A glutamate sat at the edge of a largely hydrophobic sheet in the target, a bacterial ubiquinone biosynthesis O-methyltransferase. The binder set against it was a nanobody. All structures and binding effects described here were predicted by computer, and none was measured in a laboratory.

Target: MNFLNYKTIDYPDIIIDETPIAETFDIILAEQVWEHLKYPRRGAVNCLKMLNPGGYLMITTPFLVRRHPHPTDCTRWTDEGLKYFLEDAGFPLENISVGSWGNLGAVISNLTQWVEYDRSHNAVHPLTNDPLFPIAVWALAKKA

Starting nanobody: EVQLVESGGGLVQAGGSLRLSCVASGITDGLIAMAWYRQPPGNERDWVATIFQDYTIYADSVKGRFTVSRDNAKNTLYLQMNSLEPEDTATYYCWDLLNQIWGQGTLVTVSS

The predicted pose of the binder on its target:
């Protein structure tokens, strides 16, 4: 088996809802990008076009976190909302897995301090997950 | 600066088992997006498995024989390799997808 091609999308270096990359990939990783997109459905459709058949889109994005424009902060999803958002963009529903990360303590901490999403994930988040209080949601979506 | 160090490689008979470790140090993101690759002698690196949050996906050639796990308290990624075949002989690398950092690799040799 040959090398599996990865692409990491970092906002604003790559504005995926405007211009897709001509290349295709086996995995696209977009961590904490989606809340900043003005047109996230266009972004999801572009990611689908950029995947090889059987490829994966991997998303993380905030939910119960205060606004953080950079310079925009547009959309928040529950994990269930993210599932149907990706289906609407063209991923088969049976190929979409979603979940969440957070708890009430993490939500309250993030109201007073701004540290939890800056890649120190384990430093602020207790290991206990309570799906009623997600600070972030994630999705794994496979192209048919 | 994230650093990854693989260990647990060695010489093993066909049909045997090994467990590889990849210890992360420095500033980490909790190992939420990690992968194992392998480079057979004289060949390019091949994808083995990826762990993303609570999900693991495997290359077809290793499904059912290899298992990835993670211990966040120890900042360690594991690859349990069972039913090893000579074709599994390679240098095995861990890869942090978010930080785009490779480990130095650990050699696994599977003899007939």
């Amino acid at each position: 088996m040959n090398f599996l091609n990865y692409k990491t999308i970092d906002y604003p270096d790559i504005i995926i809802d405007e211009t897709p990359i001509a290349e295709t990939f086996d995995i696209i990783l977009a961590e904490q990008v989606w809340e900043h997109l003005k047109y996230p459905r266009r972004g999801a459709v572009n990611c689908l076009k950029m995947l090889n058949p059987g490829g994966y889109l991997m998303i993380t994005t905030p939910f119960l976190v205060r606004r953080h424009p950079h310079p925009t902060d547009c959309t928040r999803w529950t994990d269930e909302g993210l599932k149907y958002f990706l289906e609407d963009a063209g991923f088969p529903l049976e190929n979409i897995s979603v979940g969440s990360w957070g708890n009430l303590g993490a939500v309250i901490s993030n109201l007073t301090q701004w540290v939890e999403y800056d890649r120190s994930h384990n430093a602020v988040h207790p290991l206990t997950n309570d799906p009623l209080f997600p600070i972030a949601v994630w999705a794994l979506a496979k192209k048919a | 600066e994230v650093q990854l160090v693989e260990s647990g490689g060695g010489l093993v008979q066909a049909g045997g088992s090994l467990r590889l470790s990849c210890v992360a140090s420095g500033i980490t993101d909790g190992l939420i997006a990690m992968a194992w690759y392998r480079q057979p002698p004289g060949n390019e690196r091949d994808w083995v498995a990826t762990i993303f949050q609570d999900y693991t996906i495997y290359a077809d050639s290793v499904k059912g024989r290899f298992t990835v796990s993670r211990d966040n308290a120890k900042n360690t990624l594991y690859l349990q390799m069972n039913s090893l075949e000579p074709e599994d002989t390679a240098t095995y690398y861990c890869w942090d997808l978010l930080n785009q950092i490779w480990g130095q690799g650990t050699l696994v040799t599977v003899s007939s």

Residues were numbered sequentially along each chain, without an antibody numbering scheme. Each design was made from, and compared with, the best so far, called the working design.

For binding to the target, T50W was predicted to be highly detrimental. In CDR2, T50 had hydrogen-bonded to target Y6. With tryptophan there, the complex could not be modelled reliably. The indole may have been too bulky, and T50 was kept.

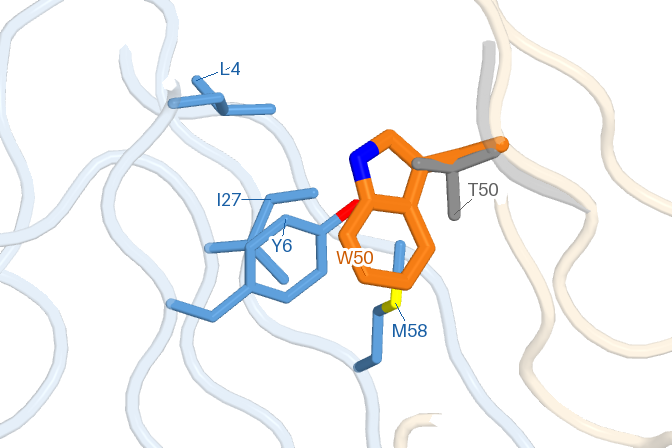
T50W, laid onto the earlier pose, near target L4, Y6, I27 and M58, with the old side chain gray, the new one orange and target residues blue. These views use one predicted model apiece and draw its polar contacts as dashes; only those that persist from model to model count as bonds in the text.

For L98H, the computed effect on binding was positive. This CDR3 leucine had rested against target L29 and E31, whereas histidine hydrogen-bonded to E31, plausibly giving the carboxylate a better-suited polar partner. Binder A33 also reached target L29, and binder Y55 bonded to the backbone of target V98. L98H entered the working design.

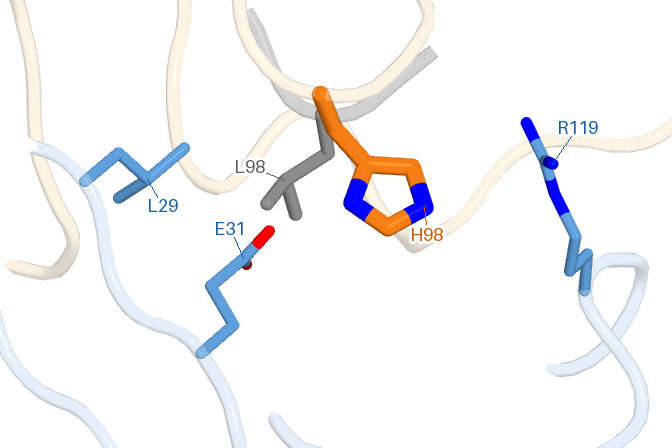
L98H beside target L29, E31 and R119.

Q53L+D54V was evaluated next, and the predicted effect was neutral. In CDR2, leucine lay against target W138 as glutamine had, while valine gave up the aspartate's faint contact with that ring. Binder Y37 and T50 lost their contacts with target Y6, and binder F52 left W138. The added hydrophobicity brought no evident advantage, and neither mutation was retained.

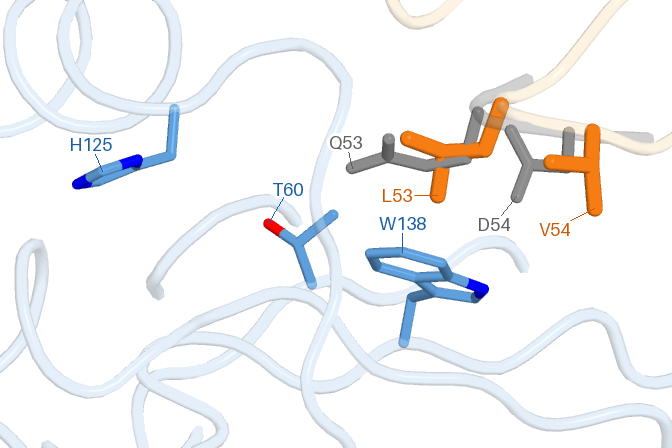
Q53L+D54V near target T60, H125 and W138.

Carrying G30S+I57E, the nanobody was expected to attach far less firmly. G30 in CDR1 had made no lasting contact, while I57 in CDR2 had leaned on target Y56. The variant gave no dependable model. A charge beside that aromatic ring could have been costly, but so could losing the glycine's flexibility. Both mutations were dropped.

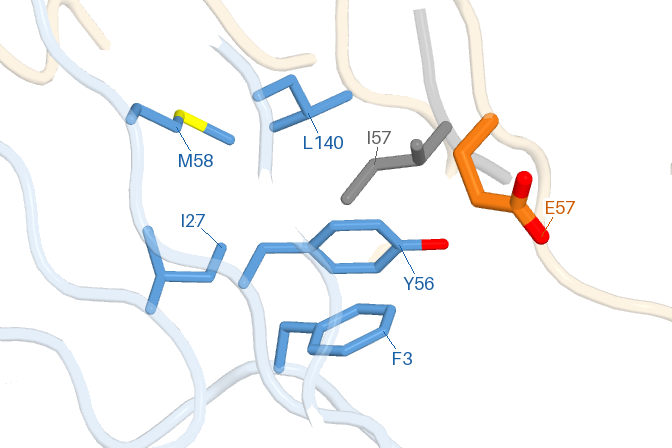
I57E near target F3, I27, Y56, M58 and L140.

D29S+F52Y was predicted to benefit binding. In CDR1, D29 had placed a negative charge near target E31; serine removed it and merely brushed target N122. In CDR2, F52 had covered target L29, M58, I59, T60 and W138. Tyrosine instead lay against E31, M58 and L140 and hydrogen-bonded to E31. Binder framework residues Y37 and W102 gained contacts with target L4, though the bond from binder T50 to target Y6 disappeared. Relief of repulsion, the new hydroxyl or both could explain the gain, and the pair was carried forward.

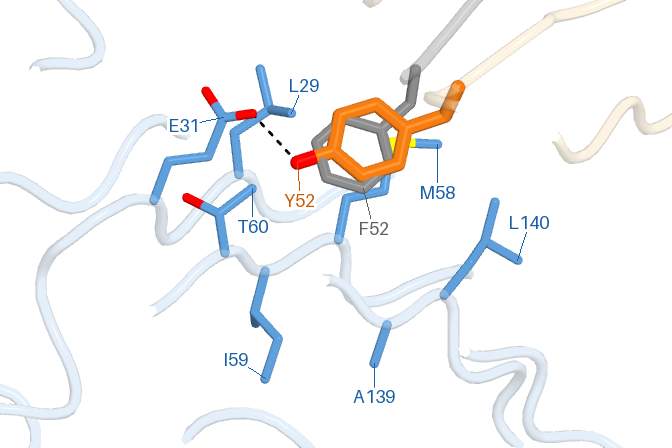
F52Y among target L29, E31, M58, I59, T60 and L140.

Against this working design, Y52M+I57L was computed to be strongly negative for binding. Methionine lacked the ring and hydroxyl with which Y52 had engaged target E31, M58 and L140, and leucine changed the branching beside target Y56. No reliable pose emerged, the two effects could not be separated, and the pair was discarded.

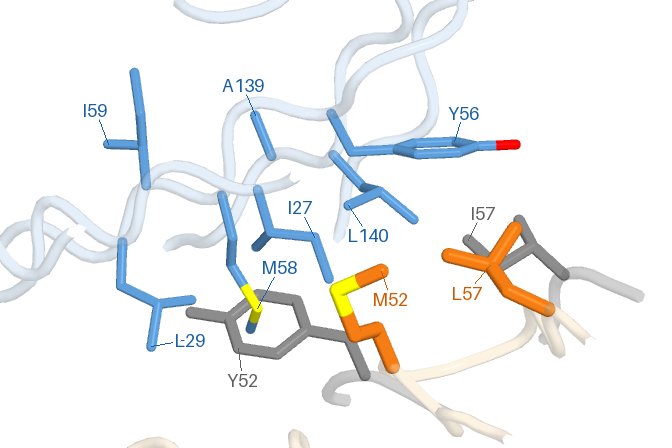
Y52M+I57L near target I27, L29, Y56, M58 and L140.

The prediction for H98N was highly unfavorable. Asparagine still hydrogen-bonded to target E31 but lost the histidine's close packing against it. Binder Y52 also let go of E31, bonding instead to target T60 and the backbone of I59. A hydrogen bond alone was apparently insufficient at position 98, and histidine stayed.

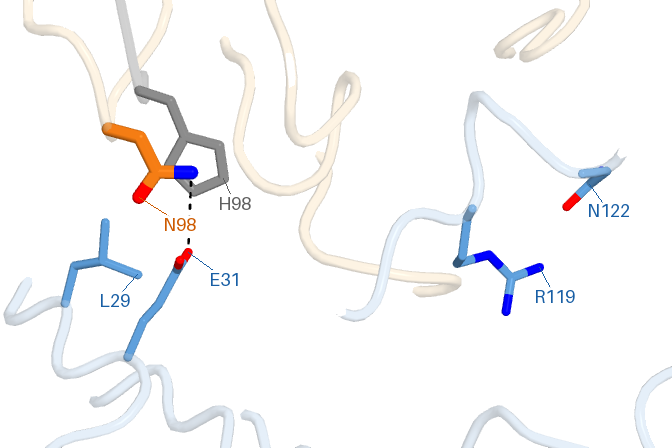
H98N beside target L29, E31, R119 and N122.

With the reversion H98L, the nanobody was expected to hold less firmly. Leucine returned to target L29 and made no bond to E31, while binder Y52 gained bonds to target I59 and T60. Histidine was kept, its advantage over both alternatives probably lying in its ability to bond to the glutamate and pack against it at once.

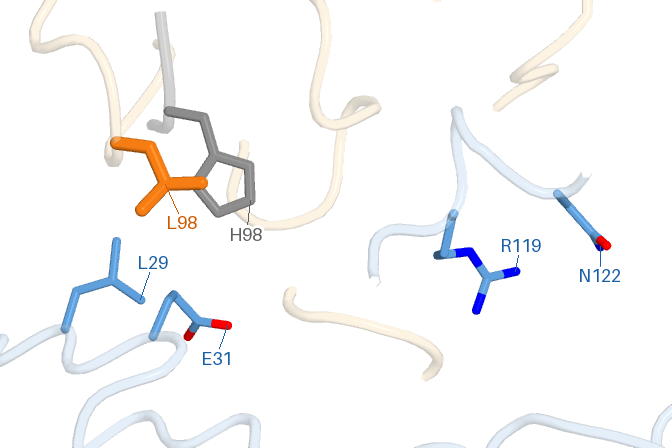
H98L beside target L29, E31, R119 and N122.

As far as predicted binding went, T28S was neutral. Neither side chain at this CDR1 position touched the target consistently, so the methyl group seemed to matter little. A bond from binder Y37 to the backbone of target N2 vanished without evident cost. The working design was unchanged.

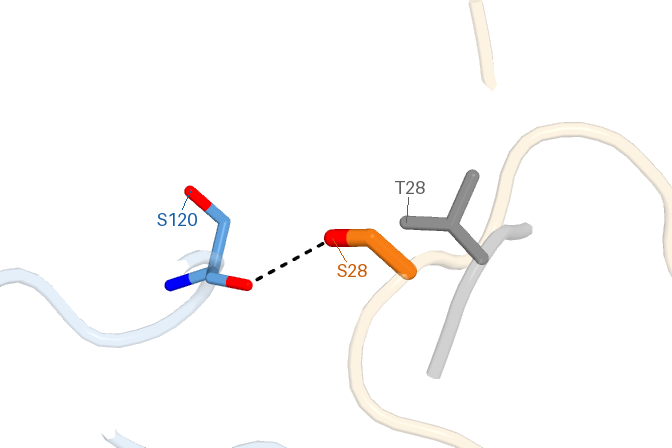
T28S near target S120.

I32K+Y55A had a strongly positive computed effect on binding. In CDR1, I32 had grazed target N122, and lysine grazed target W101 instead. In CDR2, Y55 had spread over target S97, W138 and L140, whereas alanine touched only W138. Binder Y52 gained a bond to the backbone of target I59. Removing the large ring may have let CDR2 settle better, but the contacts did not clearly explain so large a gain, and neither mutation was tried alone. Both joined the working design.

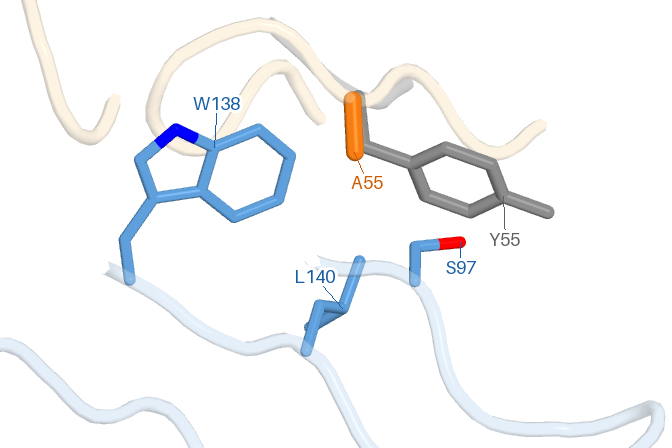
Y55A beside target S97, W138 and L140.

On evaluation, I57F+Q100F was predicted to be very unfavorable. I57 had contacted target Y56, and Q100 in CDR3 had both lain against target Y6 and hydrogen-bonded to it. The variant could not be placed with confidence. Crowding at 57 or loss of the polar group at 100 might have been responsible, and neither phenylalanine was kept.

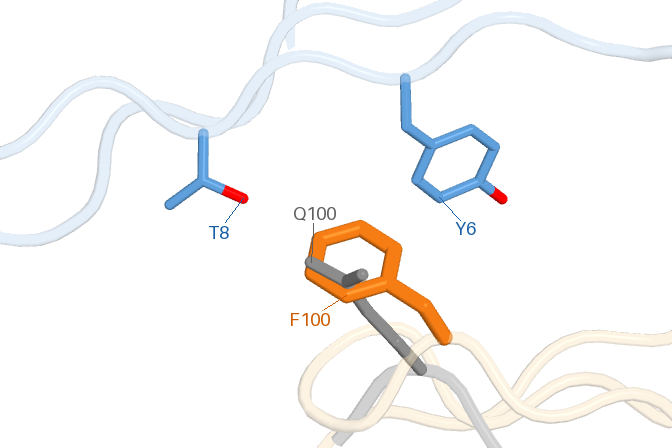
Q100F beside target Y6 and T8.

Bearing T28S+L97I, the nanobody was expected to attach less firmly. T28 now skimmed target residues D118 to H121, and serine skimmed only S120. In CDR3, isoleucine preserved the bond from the backbone of residue 97 to target Y6, but packed against Y6 in place of target M58. Since T28S had been neutral in an earlier background, the lost methionine contact was the likelier cause. The pair was set aside.

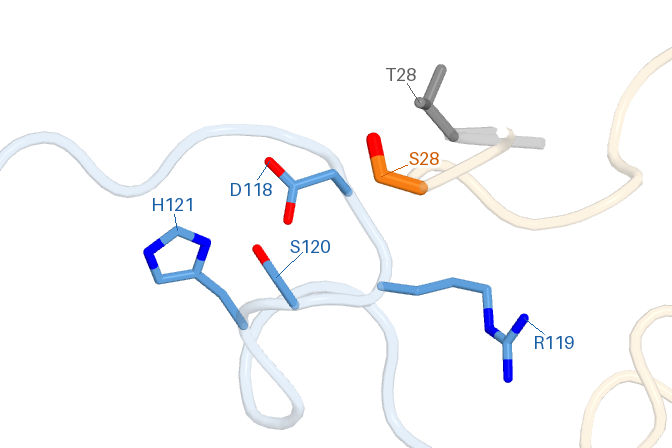
T28S near target D118, R119, S120 and H121.

Y52N was predicted to be severely detrimental to binding. The tyrosine had contacted target L29, E31, M58 and L140 while hydrogen-bonding to E31 and the backbone of I59. Asparagine yielded no trustworthy model. Although polar, it was probably too short to reach those partners and too small to cover the hydrophobic surface. Y52 remained.

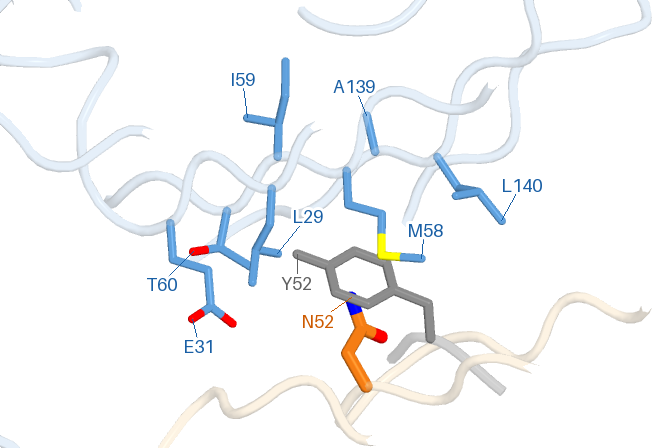
Y52N among target L29, E31, M58, I59, T60 and L140.

The computed outcome of T28V+T50E was strongly negative. Valine lost the threonine's slight contact with target D118 to H121. T50 had only brushed target M58, and glutamate brushed both I27 and M58, bringing a charge to nonpolar surroundings that likely suited it poorly. The nanobody shifted, and its framework Y37 and W47 lost contacts with target F3, W47 also leaving N2. Neither mutation was isolated or retained.

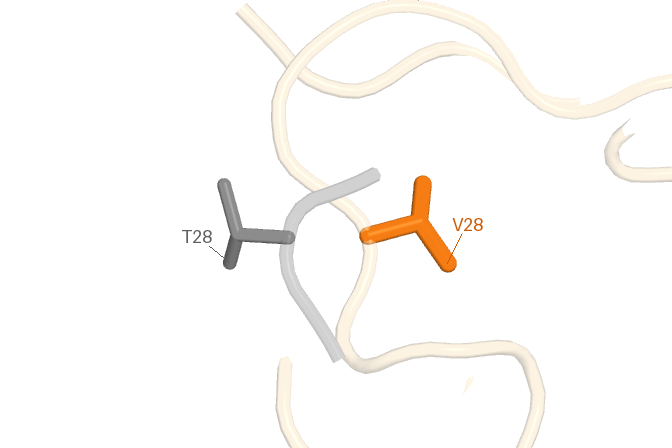
T28V, with the old binder laid onto the new pose and no target residue close enough to be drawn.

For Q100R, the predicted verdict was favorable. Like glutamine, arginine lay against target Y6, but its hydrogen bond went to that residue's backbone. Binder W95 now bonded to Y6 and contacted target L4, and binder L97 closed against Y6, although binder Y37 lost a bond to the backbone of target F3. The longer side chain may have helped CDR3 gather around the tyrosine. Q100R entered the working design.

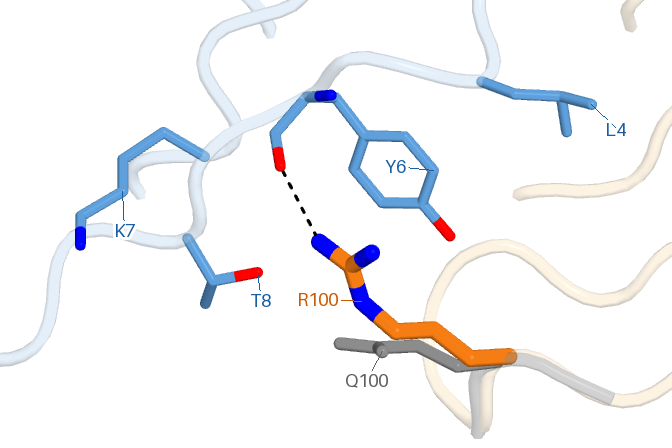
Q100R beside target L4, Y6, K7 and T8.

Carrying S29M+L97V, the nanobody was expected to bind far less firmly. Neither serine nor methionine at 29 made a steady contact. Valine still touched target Y6 but lost the backbone bond to it and the contact with target M58. The pose moved, separating binder W95 from Y6 and binder Y52 from target L140. As with isoleucine, a β-branched residue at 97 seemed unable to reach M58, though S29M may have contributed. Both mutations were dropped.

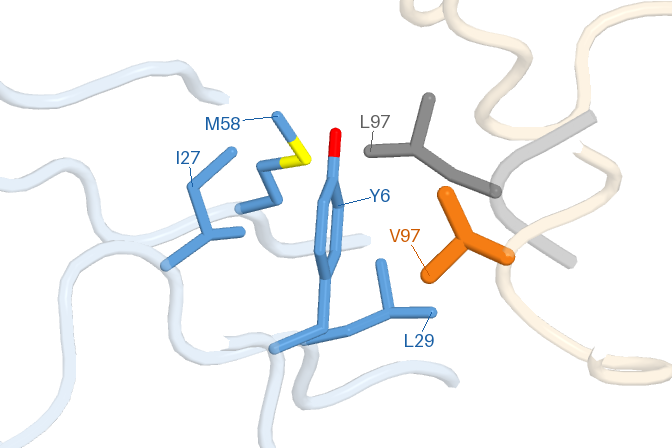
L97V near target Y6, I27, L29 and M58.

The best design overall combined D29S+I32K+F52Y+Y55A+L98H+Q100R. It was predicted to bind far better than the starting nanobody, with a confidently modelled interface.

Final nanobody: EVQLVESGGGLVQAGGSLRLSCVASGITSGLKAMAWYRQPPGNERDWVATIYQDATIYADSVKGRFTVSRDNAKNTLYLQMNSLEPEDTATYYCWDLHNRIWGQGTLVTVSS

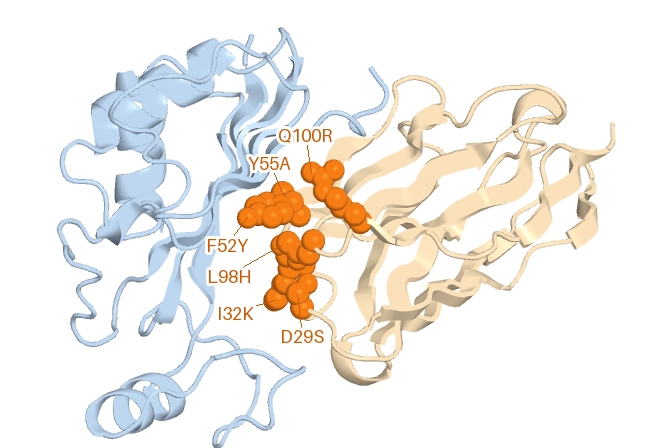
The final complex, with the target pale blue, the nanobody pale orange and side chains that differ from the start as orange spheres.

The predictions favored a binder that covered the target's hydrophobic sheet while satisfying its polar groups. Target E31 was best met by rings able to pack and hydrogen-bond, histidine at binder position 98 and tyrosine at 52, the latter also covering target L29, M58 and L140. Target Y6 was best enclosed by binder W95, a long, polar arginine at 100, and leucine at 97, which also reached M58. Binder framework aromatics Y37, W47 and W102 held target N2 to L4, and binder I57 met target Y56. Around target W101 and W138, the favored arrangement paired lysine at binder position 32 with a small alanine at 55, beside Q53 and D54.

The predictions disfavored asparagine at binder positions 52 and 98, leucine at 98 and tryptophan at 50. Less certainly, because these mutations came in pairs, they argued against a negative charge at 29 or 50, β-branching at 97, phenylalanine at 100, and replacing I57.